Designing a minibinder against a Shewanella MmcQ/YjbR protein

Our target was a Shewanella protein from the MmcQ/YjbR family of DNA-binding proteins, or possibly one domain of it. The binding site lay mostly on strands and loops, where a hydrophobic patch was bordered by charged residues, chiefly lysines.

Target sequence: MEFDTIRDYLLTKPFATEDFPFGESTHVFKVHSKMFALMSWRNDALMVNVKCDPEDSFALREIFSNITTGYHMDKKHWISIYLQSTGSDKSKESRLIPDGEVLRIIDNSYLLVVDKLPKKHQTAIKLLL

Starting binder, 63 residues: MSLIKRLQELFRRKGVKDPTEAARAVREYARENPGMTPEQIERGQFAMADYVNNDGEEIEVDD

Folding the sequences together gives this model.
Amino acid sequence: MEFDTIRDYLLTKPFATEDFPFGESTHVFKVHSKMFALMSWRNDALMVNVKCDPEDSFALREIFSNITTGYHMDKKHWISIYLQSTGSDKSKESRLIPDGEVLRIIDNSYLLVVDKLPKKHQTAIKLLL
Amino acid sequence: MSLIKRLQELFRRKGVKDPTEAARAVREYARENPGMTPEQIERGQFAMADYVNNDGEEIEVDD
């Protein structure tokens, strides 16, 4: 799944904005000033960090070889998905997360963040979903 | 006291609430502490943005 496809999907979310608090190489995506995703290139792979419930994080990391705890983020509530790896380890390619699962995990991250926003913002978002 | 815990305390006193402000404040801290490596700066920026994103609740960052 390509960077531009993921970026466009993230920006379809109601009130989603993109900024660069760490510098131009790291894309941060927010809803009402709360981060729900970020993307950066790391070790020749596209790293996508998203919020995730701890139980879901454990399950996903057991199933897929390209998901880890969140890079430099709270290990209980963030995961990192590594995409577009140039690595040649064919045995790990059968355990890579499918594109549809990536989109679902993004949806879940957005909703987790929205659920903690002030109720006024939650109501406005529900009208646009 | 670890870097992340020291930054958390500093940010709590300043009332930083926005992840972008948090990342900027870590960069300013790094200018005053020139021994910090690029990796330490990045770790501080990511972790502090997450910390303020979670309304200042304690977080655990992998090494």

At the start, the binder's third helix lay across target Phe22, Met35, Leu38, Tyr71, His72, Met73 and Trp78. Its second helix met target Asp19, Pro21 and Lys30, and its tail ran past target Asp74 and Lys75. A script chose the mutations, applying each set to the best design so far. All the structures and outcomes here were computed, and none was checked by experiment.

The first trial combined F46N, D50S and N53K in the third helix with E60Q in the tail, and gave a large predicted loss. The variant could not be placed reliably on the target, so its contacts were unknown. Binder Phe46 had rested on the hydrophobic patch, which a small polar asparagine probably suited poorly, but any of the mutations could have contributed.

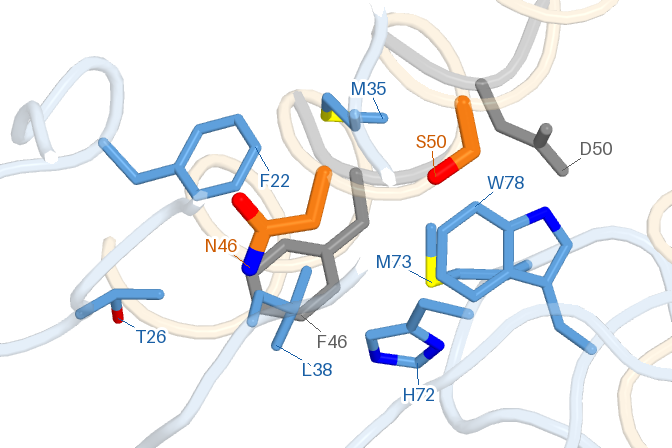
F46N and D50S laid onto the earlier pose near target Phe22, Leu38 and Trp78, with old side chains gray, new ones orange and target residues blue. These views use one predicted model apiece and draw its polar contacts as dashes; the description keeps to bonds found in a majority of the models.

Trial 2, with F46L and D50G, left the prediction about level, and the starting design stayed. The leucine kept the phenylalanine's partners except target Met73. The glycine gave up the aspartate's hydrogen bonds to target Trp78 and the Asp74 backbone. New backbone hydrogen bonds to target Lys34 may have compensated, although other contacts were lost too.

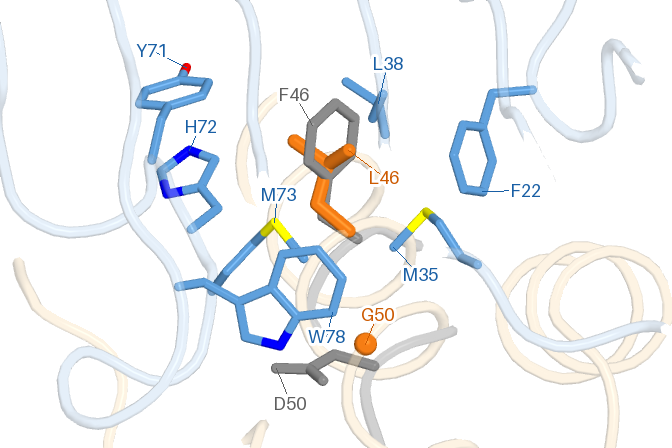
F46L and D50G beside target Phe22, Leu38, Met73 and Trp78.

Trial 3 made F46W alone, for a large predicted gain. Like the phenylalanine, the tryptophan touched target Phe22, Leu38, Tyr71 and His72, but it let go of Met73 and reached Thr26 and Met47. Its broader ring system presumably filled this largely hydrophobic surface more completely. This became the best design so far.

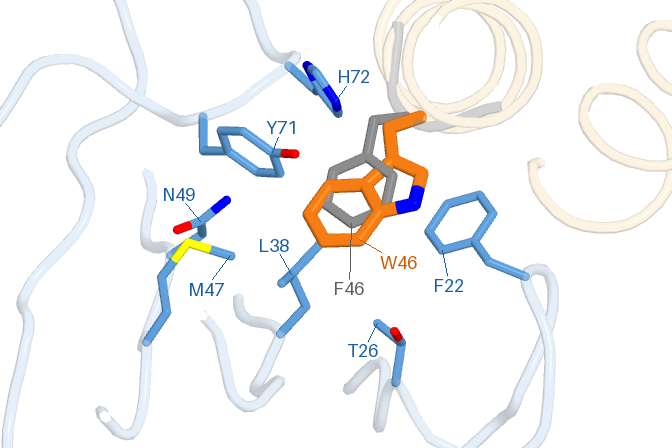
F46W among target Phe22, Thr26, Leu38, Met47, Tyr71 and His72.

One helical turn along, D50F in trial 4 produced a large predicted loss. The phenylalanine added packing against target Met35 and Leu38 but could not make the aspartate's hydrogen bonds, and binder Glu42 and Arg43 lost touch with target His72. Since glycine had been tolerated in trial 2, the missing bonds seemed an incomplete explanation; the ring's bulk may also have shifted the helix.

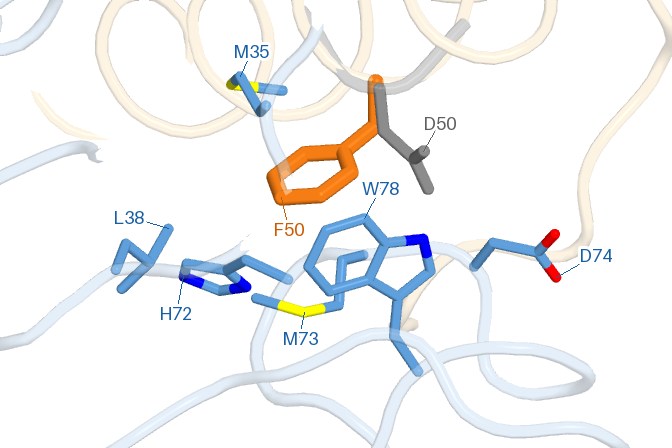
D50F near target Met35, Leu38, Asp74 and Trp78.

Trial 5 brought together F11V, P34G, Y51F and E60D, and the result was a predicted gain. Binder positions 11, 34 and 51, in the first helix, a loop and the third helix, had no lasting target contact before or after. In the tail, Asp60 kept the glutamate's backbone hydrogen bonds to target Asp74 and Lys75 and its salt bridge to Lys75, while losing its packing on that lysine. The contacts did not explain the gain, and all four mutations were carried forward.

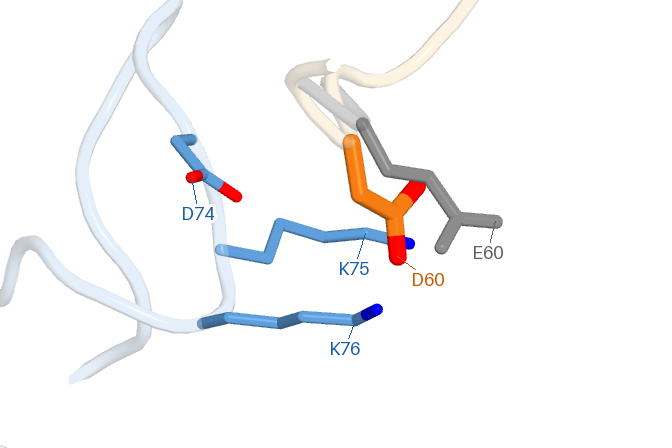
E60D alongside target Asp74, Lys75 and Lys76.

The tail mutations E58Q and V61A, in trial 6, led to a predicted loss. Binder Glu58 had only grazed target Asp74, and the glutamine found no stable partner. The alanine still touched target Met73, as the valine had, but binder Asp62 lost its salt bridge to target Lys75. The pair may have loosened the tail.

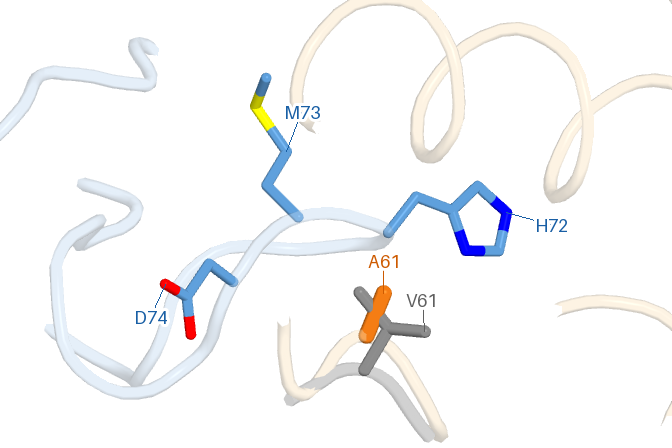
V61A next to target His72, Met73 and Asp74.

Trial 7 placed N53D near the end of the third helix, with essentially no predicted change, and it was not kept. The similarly shaped aspartate reproduced the asparagine's packing and hydrogen bonds with target Lys34 and Met35, which probably explained the tolerance. Elsewhere contacts came and went, and the losses included the salt bridge from binder Asp55 to target Lys34.

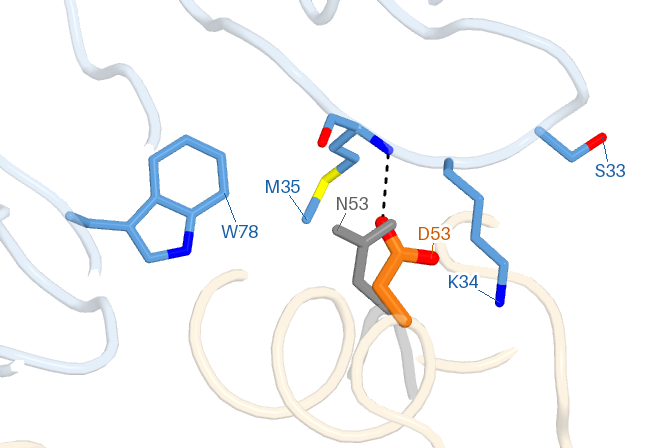
N53D with target Ser33, Lys34, Met35 and Trp78.

In trial 8, A25V in the second helix and M48A in the third yielded a predicted gain. Neither position engaged the target steadily in either form, and the only addition was binder Asp60 resting against target Lys76. The binder's own helices may have fitted together better, though the contacts could not establish that. Both mutations joined the best design so far.

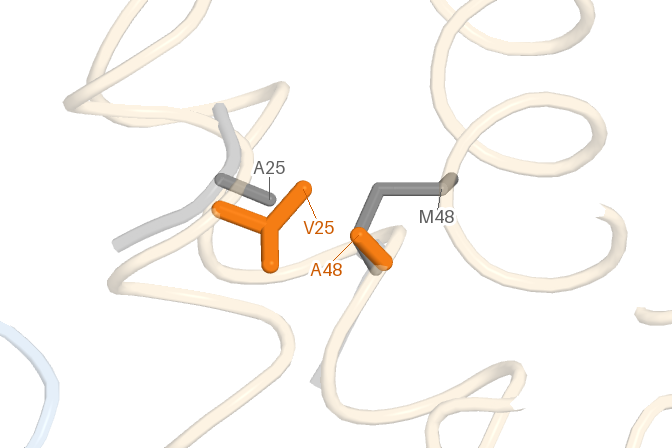
A25V and M48A, with no target residue near enough to be drawn.

Trial 9 combined R43Y, A47G and N53V in the third helix with D62Q in the tail, and a large predicted loss followed. Little changed between binder positions 43 and 47 and target His72. The valine, however, lost the asparagine's packing on target Met35 and its hydrogen bond to that residue's backbone. Binder positions 60 and 62 also lost their salt bridges to target Lys75. These polar losses plausibly added up.

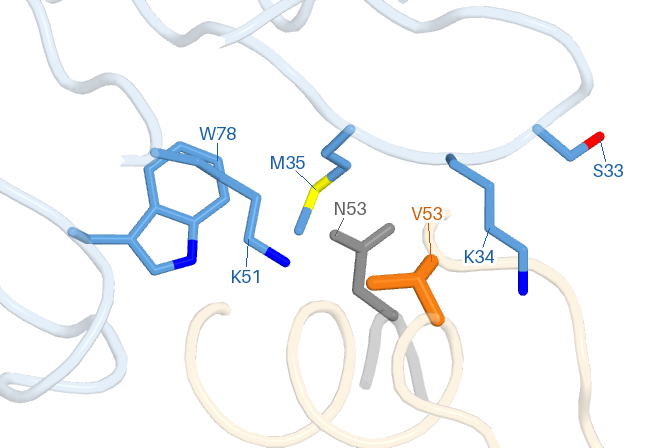
N53V near target Lys34, Met35 and Trp78.

R27A and Q45Y, in the second and third helices, gave trial 10 a predicted loss. Binder Arg27 had donated a hydrogen bond to the backbone of target Pro21, whereas the alanine simply leaned on target Phe22. The tyrosine touched that same ring, as the glutamine had. Meanwhile binder Trp46 parted from target Phe22 and Met47, suggesting that the pair had unsettled the central packing.

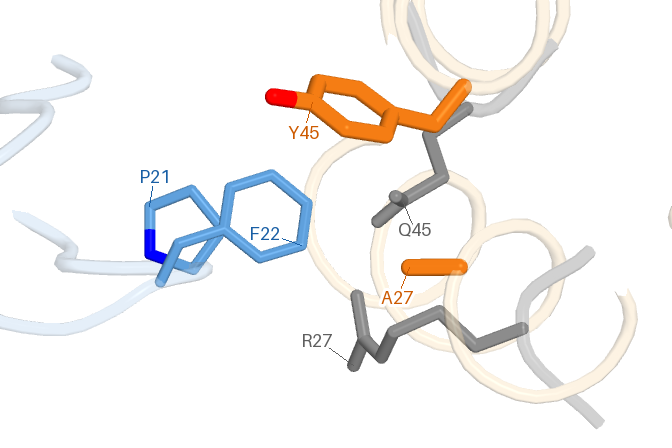
R27A and Q45Y beside target Pro21 and Phe22.

Trial 11 introduced V52I and N53P, and the predicted loss was large. The isoleucine gained a backbone hydrogen bond to target Lys34, but the proline kept none of the asparagine's contacts with target Lys34 and Met35. Binder Asp50 and Asp55 lost polar contacts as well. Proline lacks the backbone hydrogen that helices use, so it may have distorted the end of the third helix.

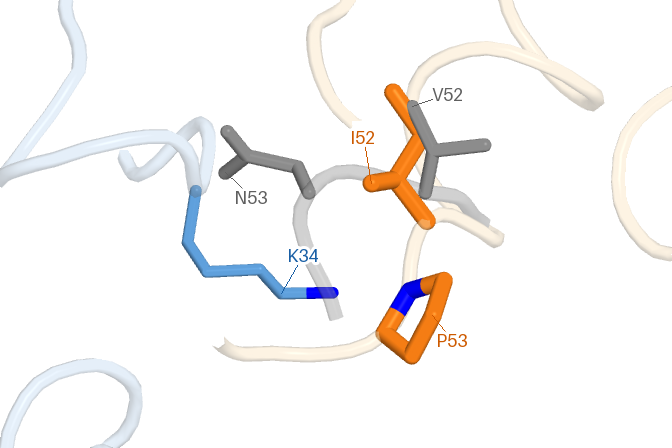
N53P and V52I near target Lys34, with the old binder laid onto the new pose.

Trial 12 tried I59L in the tail and returned a predicted loss. Both side chains lay against target Asp74. With leucine, though, binder Val61 left target Met73, and binder Asn53 lost its backbone hydrogen bond to target Lys34. Isoleucine branches closer to the backbone, which perhaps helped to position the tail.

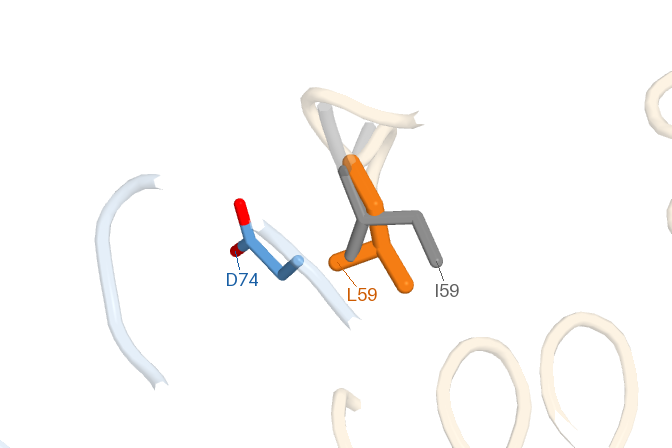
I59L next to target Asp74.

For trial 13, R43A, W46Y, A49L and D55S together meant a large predicted loss. The tyrosine fell short of target Thr26 and Met47, which the tryptophan had reached. The alanine nearly lost target His72, the serine could not form a salt bridge with target Lys34, and the leucine added bulk against the same partners, target Phe22 and Met35. Given trial 3, removing the tryptophan was a likely contributor, though it was not isolated here.

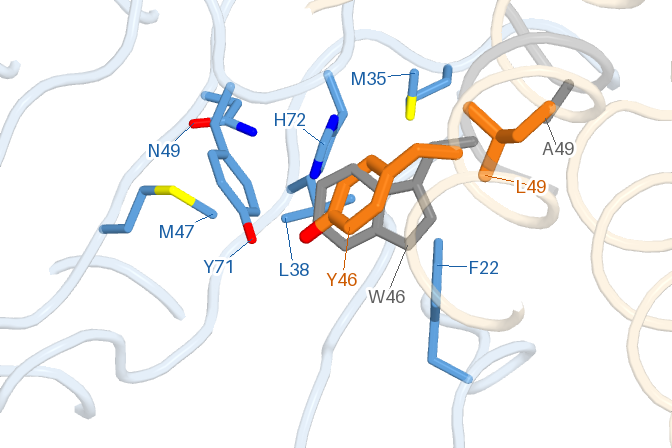
W46Y and A49L among target Phe22, Met35, Leu38, Met47 and Tyr71.

Trial 14 paired T20S in the second helix with E42L in the third, for a predicted loss. The serine preserved the hydrogen bonds to target Asp19 and Lys30 but, lacking threonine's methyl group, no longer rested on Pro21. The leucine gave up the glutamate's contact with target His72. Either gap in the packing could have mattered.

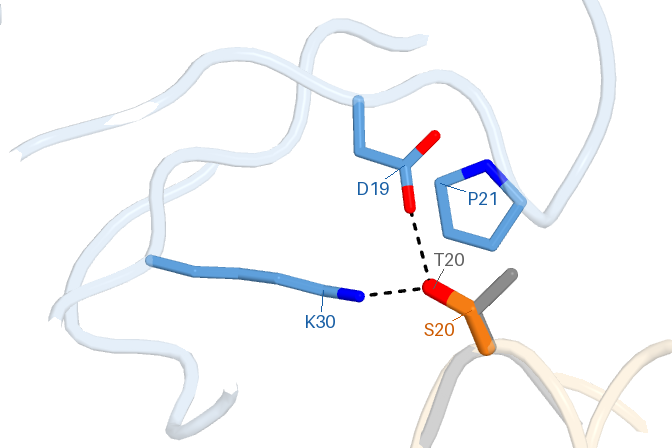
T20S with target Asp19, Pro21 and Lys30.

With D50G and D55V, trial 15 showed a large predicted loss. The glycine shed the packing and hydrogen bonds around target Met73, Asp74 and Trp78, and the valine removed the salt bridge to target Lys34. Binder Trp46 also slipped from target Met47 and Tyr71. This glycine had been tolerated in trial 2, and the bridge had been dispensable in trial 7, so the cost seemed to depend on the combination or the surrounding sequence.

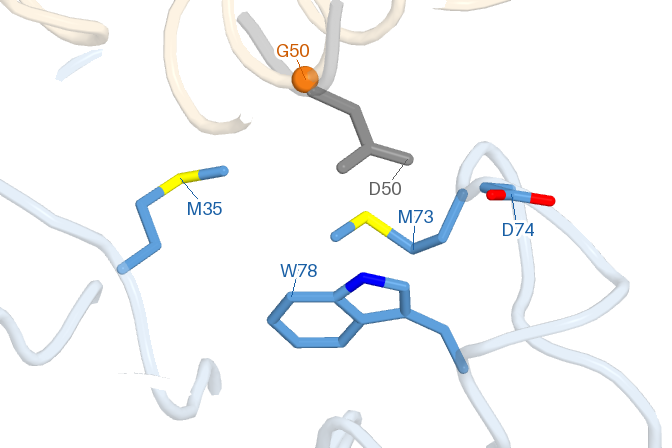
D50G near target Met35, Met73, Asp74 and Trp78.

E42T, in trial 16, made no appreciable predicted difference and was not adopted. The shorter threonine only brushed target His72, where the glutamate had packed, and binder Arg27 lost its hydrogen bond to target Pro21. Neither interaction therefore appeared essential.

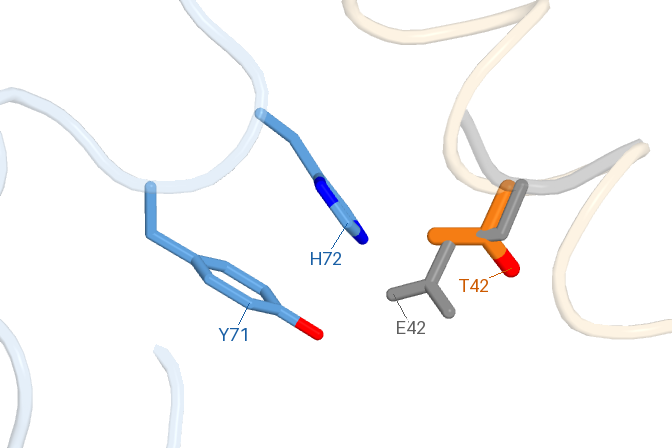
E42T beside target Tyr71 and His72.

Trial 17 made R43A, D50E, I59M and D60N, resulting in a large predicted loss. The glutamate retained the hydrogen bonds of binder Asp50, while the alanine kept little of the arginine's contact with target His72. In the tail, positions 59 and 60 lost their hold on target Asp74, Lys75 and Lys76, and binder Val61 left target Met73. Release of the tail was a plausible cause, although no single mutation could be blamed.

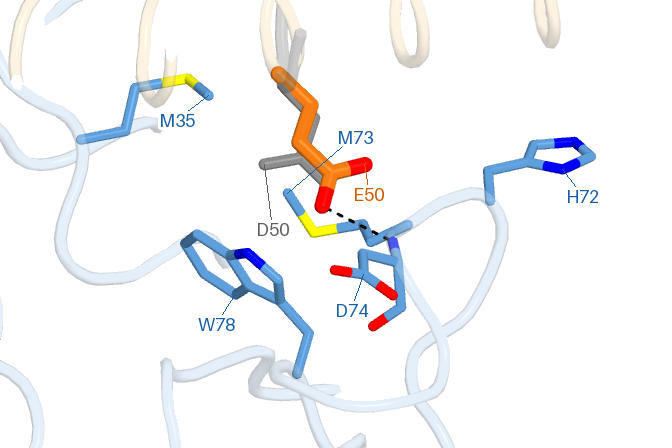
D50E among target Met35, Met73, Asp74 and Trp78.

Trial 18 put N54Y at the end of the third helix and incurred a large predicted loss. The asparagine had scarcely reached the target, whereas the tyrosine hydrogen-bonded to target Lys51 and packed against it and His77. However, binder Asn53 lost its backbone hydrogen bond to target Lys34, and binder Asp60 left target Lys76. The ring may have displaced its neighbours, but the contacts did not account for so large an effect.

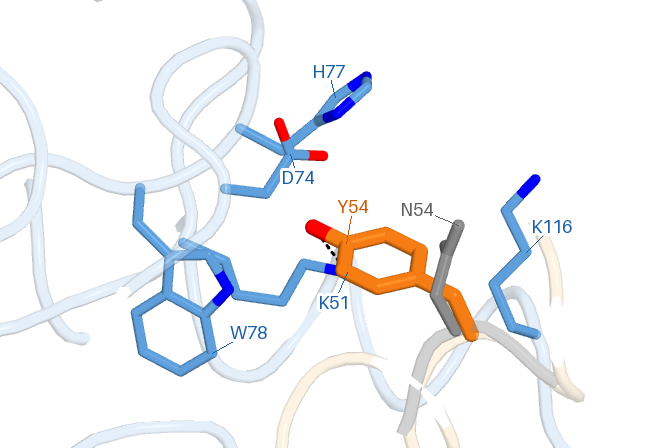
N54Y near target Lys51, His77 and Lys116.

The best design overall was thus the one from trial 8, carrying F11V, A25V, P34G, F46W, M48A, Y51F and E60D. It represented a large predicted gain over the start, and its interface was modelled with confidence.

Final binder: MSLIKRLQELVRRKGVKDPTEAARVVREYARENGGMTPEQIERGQWAAADFVNNDGEEIDVDD

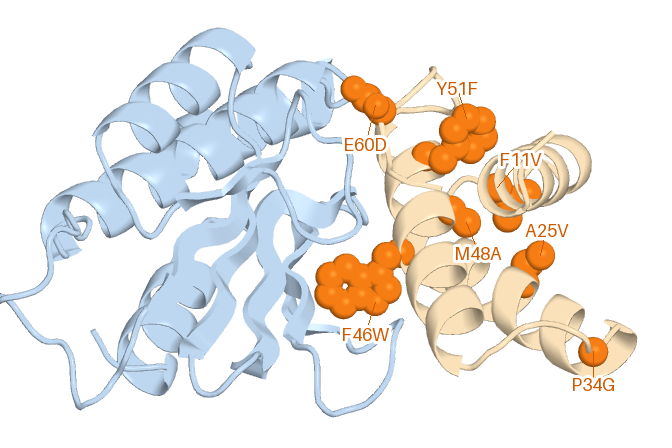
The whole final complex, with the target pale blue, the binder pale orange and the side chains that differ from the start as orange spheres.

So what did this target want from a binder? Most clearly, the predictions favored tryptophan at binder position 46, spanning the patch formed by target Phe22, Thr26, Leu38, Met47, Tyr71 and His72. Further along that helix, they favored compact polar side chains: aspartate at 50, bonding to target Trp78 and the Asp74 backbone, and asparagine or aspartate at 53, bonding to the backbone of target Met35.

In the binder's tail, the predictions preferred isoleucine to leucine at 59. With less certainty, because those mutations came in groups, they supported valine at 61 and acidic residues at 60 and 62 facing target Lys75, along with threonine at 20 in the second helix. Binder position 42 accepted either glutamate or threonine, and mutations outside the interface could help, as the pair at 25 and 48 showed.

The predictions argued against bulky aromatic rings at binder positions 50 and 54 and, more tentatively, against proline at 53 or removing the aspartates at 50 and 55 together. New contacts alone were no guarantee of a predicted gain: the larger side chain that paid off extended the hydrophobic packing while leaving the surrounding interface largely intact.